Side-chain replacements in a minibinder against Paramecium succinate dehydrogenase assembly factor 3

The target was succinate dehydrogenase assembly factor 3 from Paramecium.

Target sequence: MDQLKGIGMQVFYTILKQHRRKLRPEMRILGDAYVKEEFRQAHQKANQEQYIEFLKRWAIYIEELDKSKQIGRDLTSEEKALLNEDQIDNLAKLKEFSKQQKSE

Starting binder sequence: SSVAKEVEEVIKNISEKSLEEVFKEIEEILEKLKGMPAIYNTFAPKFQGLAELYKYGKDDKLVKLLIKIVLKNLLKSIRKAQ

The two are predicted to dock like this:
């Protein structure tokens, strides 16, 4: 399990790097927040088989991120499908609410 | 460095090689990294974990994706140390 968590940290940092390289700043902030929470929960709660499936999901997500060479973009439909779309929508709503609070 | 170039070659060709070939090449790289203990101690357990994951009969594509991710981070660490 500790070896798997070490691999997971490499996956996590790679996701954050690719968010900086690919995504526009607003989408990067939302994607980073989602990924950080998902990894925190998995590290606390997942058993070995659950963690392997968790890593599979995120490894595929990295490959989807790498397919497009466009910079400063939104997440594609395939990337959103690999993330939890309901959680992404919730994060987008939270960010919009935060902008309204700081608009001035 | 010669080790950085070897890592680059594994990353480049991983889709064309069997996992047995890939792990054999990784072992050769790790042997050379014993002269850089900080990097060796960080990455050797991760590749050991990936070899165990492969023994679970998981999809070769999944294991190759994870290896590629870890190799790219290894390469970055090697270049930063030089």

All structures and effects came from computational prediction and scoring of the interface, and none was confirmed by experiment.

Trial 1 introduced Q48Y and L66V into the template, meaning the best binder so far, initially the starting sequence. Binder Q48 in helix 3 had hydrogen-bonded to target Q3, while L66 in helix 4 had grazed target I7, V11, L55 and A59. The variant was a far poorer predicted binder. It could not be placed reliably on the target, so the contacts offered no explanation, and neither replacement could be blamed alone.

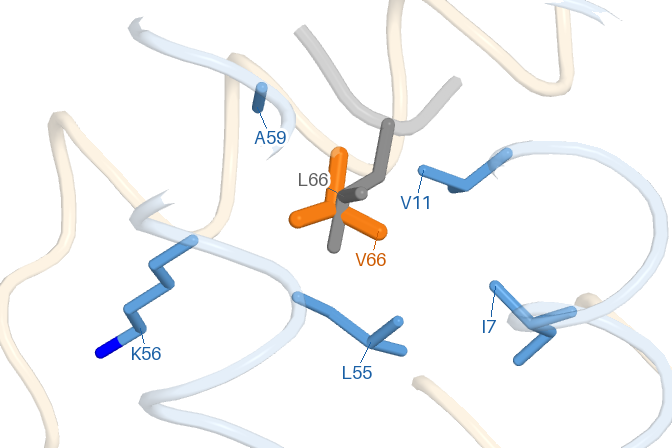
L66V near target I7, V11, L55, K56 and A59, with the old side chain gray, the new one orange and target residues blue. Here and below, any dashes link polar atoms that lie close in one sampled model; the description keeps to bonds found in a majority of the models.

Trial 2 combined L50R in helix 3 with N73D in helix 4. L50 had rested against target I7, and N73 had hydrogen-bonded to target T14 and to the side chain and backbone of Q10. The predicted effect was strongly negative, and no dependable binding arrangement emerged. Arginine may have put charge into a nonpolar contact, and aspartate lacks the amide's hydrogen-bond donor, but their effects were not separated.

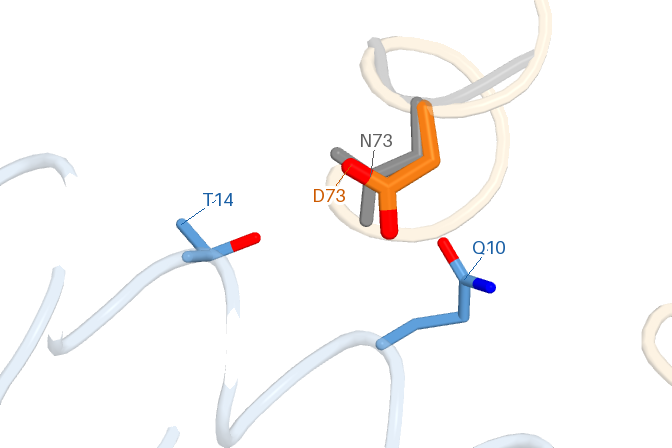
N73D beside target Q10 and T14, with the variant superimposed on the earlier design's pose.

In trial 3, K76E replaced a helix 4 lysine that lay close to the similarly charged target K17. This variant was predicted to bind far better and became the template. E76 formed salt bridges with target K17 and R21, although binder K58 lost its packing against target I52. Turning repulsion into attraction at this basic patch probably accounted for the gain.

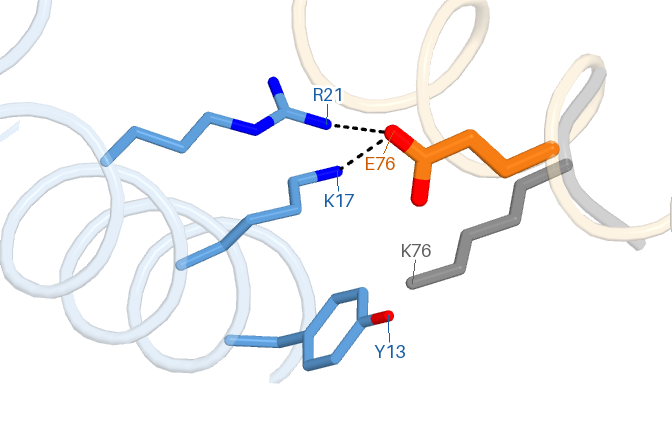
K76E with target Y13, K17 and R21.

Trial 4 tested E52N in helix 3, where the glutamate had made only marginal contact with target Q3. Predicted binding was essentially unchanged, and the template was kept. N52 gained a hydrogen bond to Q3, which may have been worth little more than the competing bonds to water.

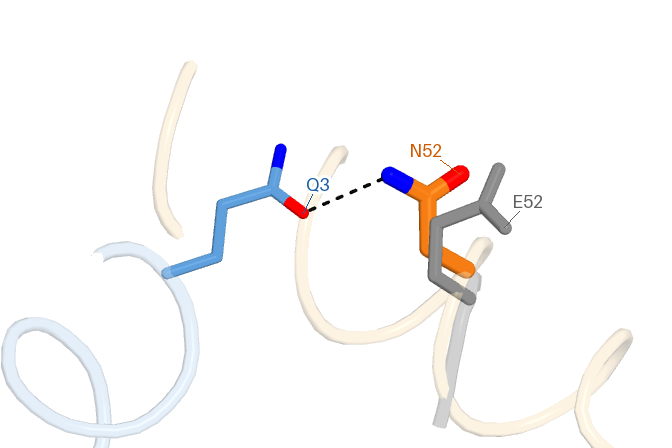
E52N beside target Q3.

Trial 5 made the replacement L62W at a helix 4 position that leaned on target K56. The result was inferior by the score. W62 still met K56, but binder D59 lost its salt bridge to that lysine, and binder L66 shifted its packing from target I7 to A59. The bulky ring seemed to disturb neighboring contacts without finding a new partner.

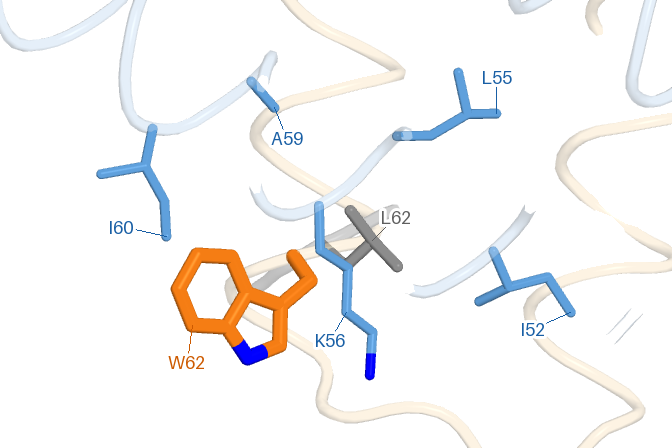
L62W among target I52, L55, K56, A59 and I60.

In trial 6, K46L changed a helix 3 lysine that had lain against target G6 and Q10. The replacement was expected to enhance affinity and was carried forward. L46 kept both contacts and added target I7. A branched hydrocarbon probably suited this uncharged stretch of helix better than a flexible, charged side chain.

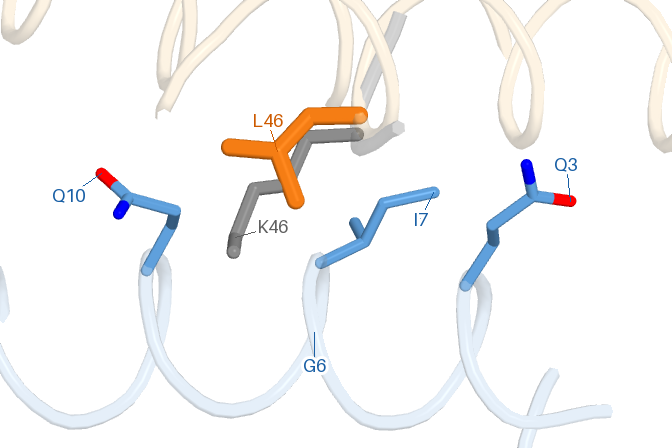
K46L with target Q3, G6, I7 and Q10.

Trial 7 paired Y56Q in helix 3 with D59E in the following loop. In this template, Y56 had hydrogen-bonded to target E49 and packed against I52, while D59 only brushed target K56. The pair gave a better predicted binder, which became the template. Q56 retained just a glancing contact with target Q48, whereas E59 formed a salt bridge with target K56. The longer reach of glutamate was a plausible cause, although neither replacement was tested alone.

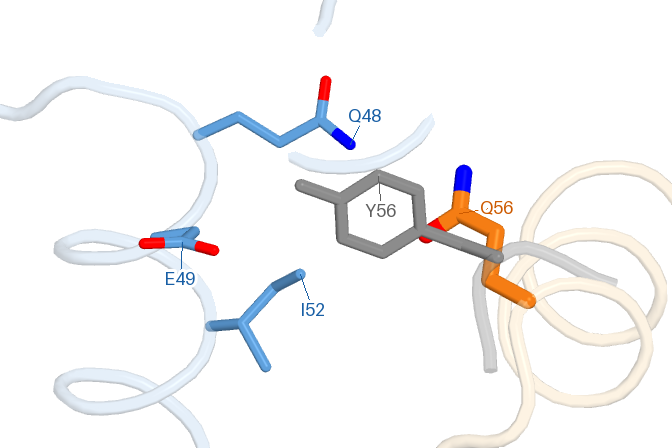
Y56Q near target Q48, E49 and I52.

Trial 8 restored the tyrosine through Q56Y and added K58D in the loop. Binder Q56 and K58 had made faint contact with target Q48 and I52, respectively. The variant was predicted to bind worse. Y56 found no stable partner, and D58 packed against and formed a salt bridge with target K56, while binder E59 lost its own bridge. Binder L62 gained packing with target I60, and binder L66 with target L55 and A59. The two acids may have competed for one lysine, but the tyrosine could also have contributed.

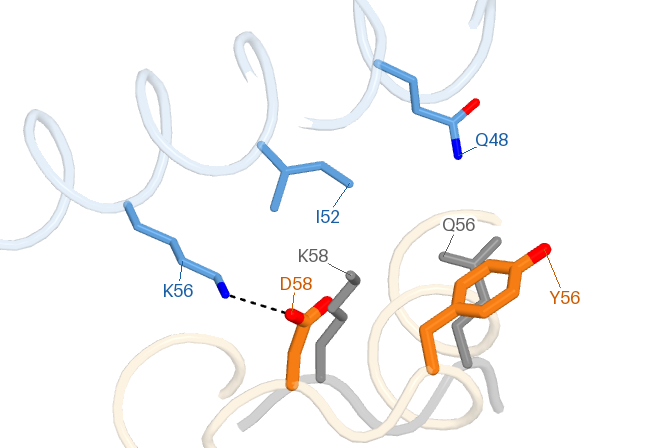
K58D and Q56Y with target Q48, I52 and K56.

Trial 9 examined I69E in helix 4, where isoleucine had nestled among target V11, T14, A59 and I62. The replacement was expected to reduce affinity sharply. E69 hydrogen-bonded to T14 and still contacted I62, but it lost V11 and A59 and sat near the acidic target D66. Binder N73 lost its bond to T14, and binder K61 took over from K68 in pairing with target E63. A carboxylate in a largely nonpolar site, close to a like charge, was the likely cost.

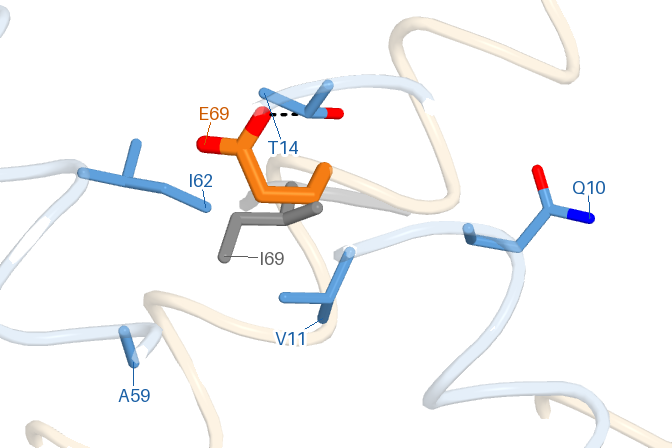
I69E among target Q10, V11, T14, A59 and I62.

In trial 10, N73Y removed the amide that hydrogen-bonded to target Q10, including its backbone, and to T14 and K17. This was a much poorer predicted binder, with no trustworthy placement on the target. Tyrosine was presumably too large to fit and unable to reproduce that compact polar network.

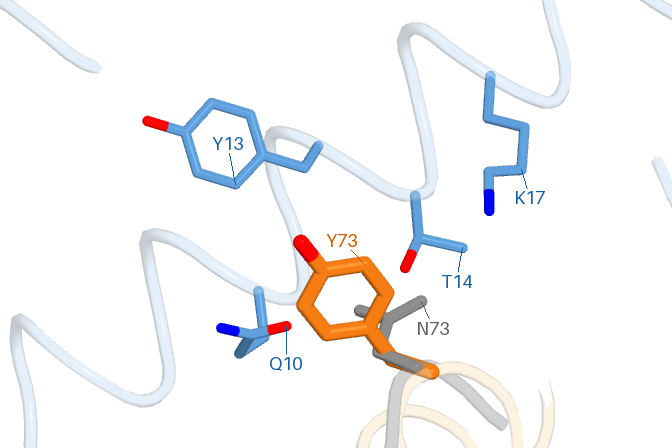
N73Y with target Q10, Y13, T14 and K17.

Trial 11 used L46V to shorten the side chain that covered target G6, I7 and Q10. The predicted effect was neutral, so leucine stayed. V46 held I7 and Q10 but no longer reached G6, and binder Q48 lost its hydrogen bond to target Q3. A smaller nonpolar group that still met I7 appeared sufficient.

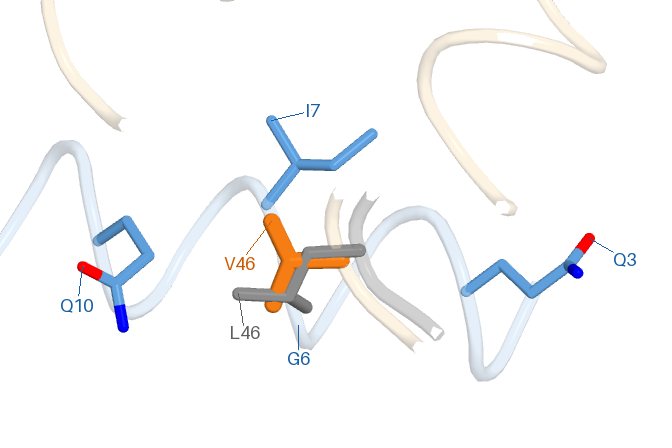
L46V near target Q3, G6, I7 and Q10.

Trial 12 introduced K68R in helix 4, where the lysine had formed a salt bridge with target E63. The variant was comparable by the score and was not adopted. R68 made no persistent target contact, suggesting that the bridge had contributed little.

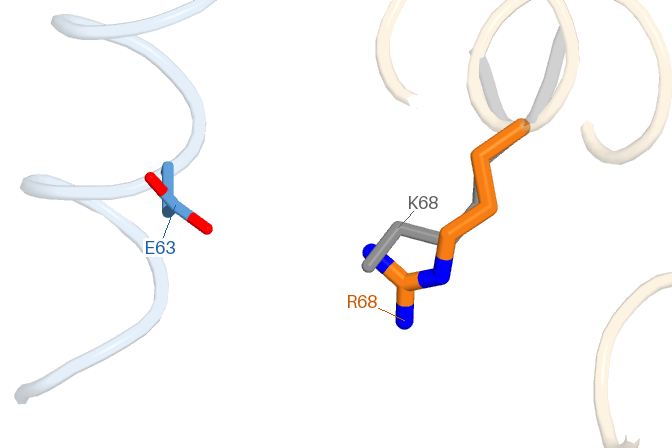
K68R beside target E63.

In trial 13, Q48S shortened the binder glutamine that hydrogen-bonded to target Q3. The variant was predicted to bind about as well as the template, which was retained. S48 scarcely reached Q3. As in trials 4 and 11, a bond to this residue near the target's N-terminus seemed to matter little.

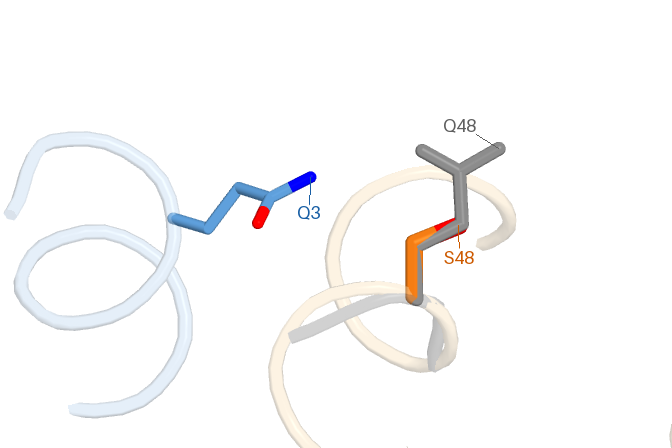
Q48S beside target Q3.

Trial 14 combined L46M with V70I in helix 4. L46 had contacted target G6, I7 and Q10, and V70 had rested on Q10. The predicted effect was negative. M46 kept the same partners and I70 added target I7, so the contacts did not explain the decline. Crowding around I7 and Q10 was possible, but could not be assigned to either replacement.

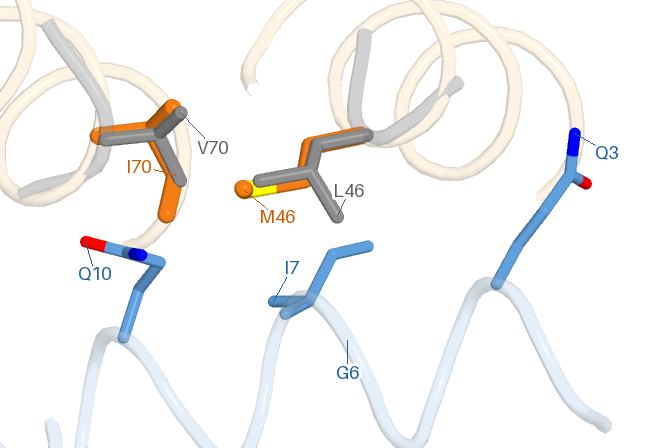
L46M and V70I with target Q3, G6, I7 and Q10.

Trial 15 tested L53W in helix 3, where leucine had packed against target L4 and I52. The variant was markedly inferior by the score. W53 retained I52 but lost L4, probably because the broad, rigid indole could not occupy the space that leucine had filled.

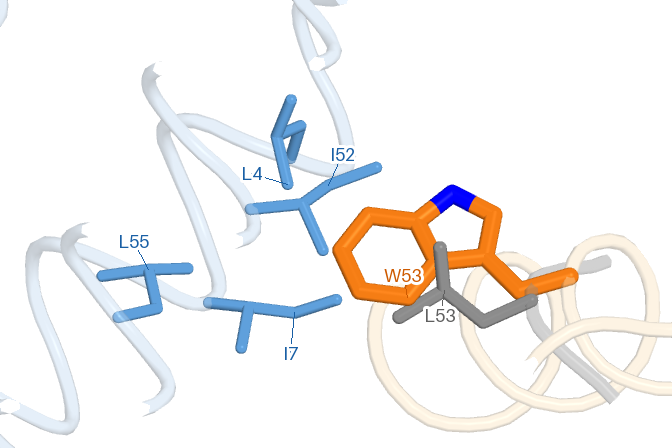
L53W among target L4, I7, I52 and L55.

Trial 16 made the replacement I69Y, again changing the binder residue that contacted target V11, T14, A59 and I62. Expected affinity hardly moved, and isoleucine was kept. Y69 lost V11 but preserved the other packing and hydrogen-bonded to target E63 and the backbone of A59. Binder K58 gained contact with target I52, while binder L65 lost target A59. These changes apparently balanced, suggesting that the site tolerated bulk more readily than negative charge.

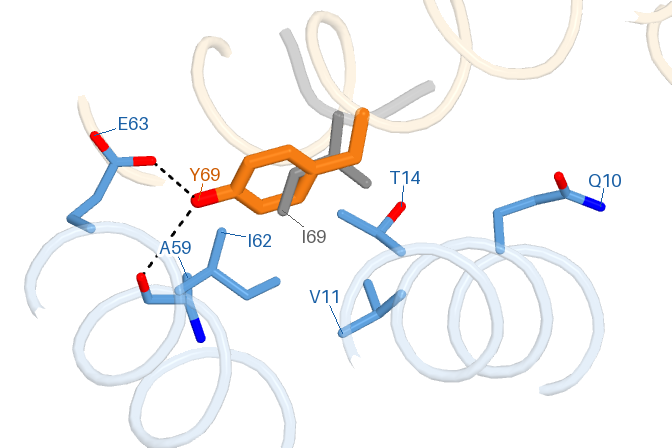
I69Y with target Q10, V11, T14, A59, I62 and E63.

The best design in the series carried K46L, Y56Q, D59E and K76E. It was a far better predicted binder than the starting sequence, and its interface was modelled with confidence.

Final binder sequence: SSVAKEVEEVIKNISEKSLEEVFKEIEEILEKLKGMPAIYNTFAPLFQGLAELYKQGKEDKLVKLLIKIVLKNLLESIRKAQ

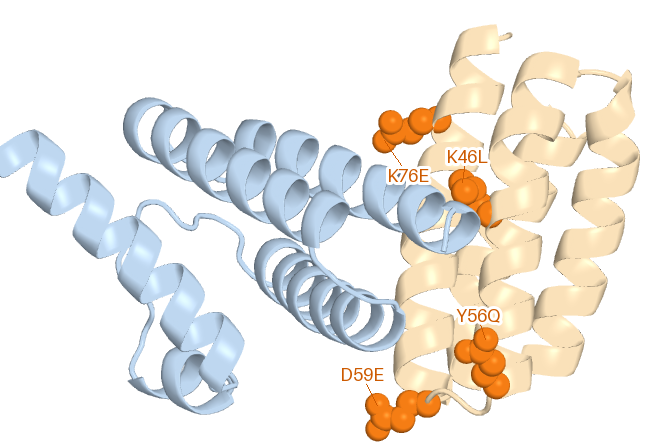
The whole final complex, with the target pale blue, the binder pale orange and side chains that differ from the start shown as orange spheres.

Overall, the predictions favored moderately sized nonpolar side chains against the target helices: leucine or valine at binder position 46 over target I7 and Q10, leucine at 53 against target L4 and I52, and isoleucine or tyrosine at 69 against target T14, A59 and I62. Binder L50, L62, L65 and V70 completed this surface, although only L62 was varied alone. The favored polar residues were asparagine at binder position 73, bonded to target Q10, T14 and K17, and glutamate at 76, facing target K17. Binder Q56 and E59 were favored as a pair, with E59 engaging target K56, whereas bonds to target Q3 and the salt bridge from binder K68 appeared dispensable. The predictions argued against tryptophan at binder positions 53 and 62, glutamate at 69, tyrosine at 73 and lysine at 76 and, less certainly, against a second loop acid competing for target K56.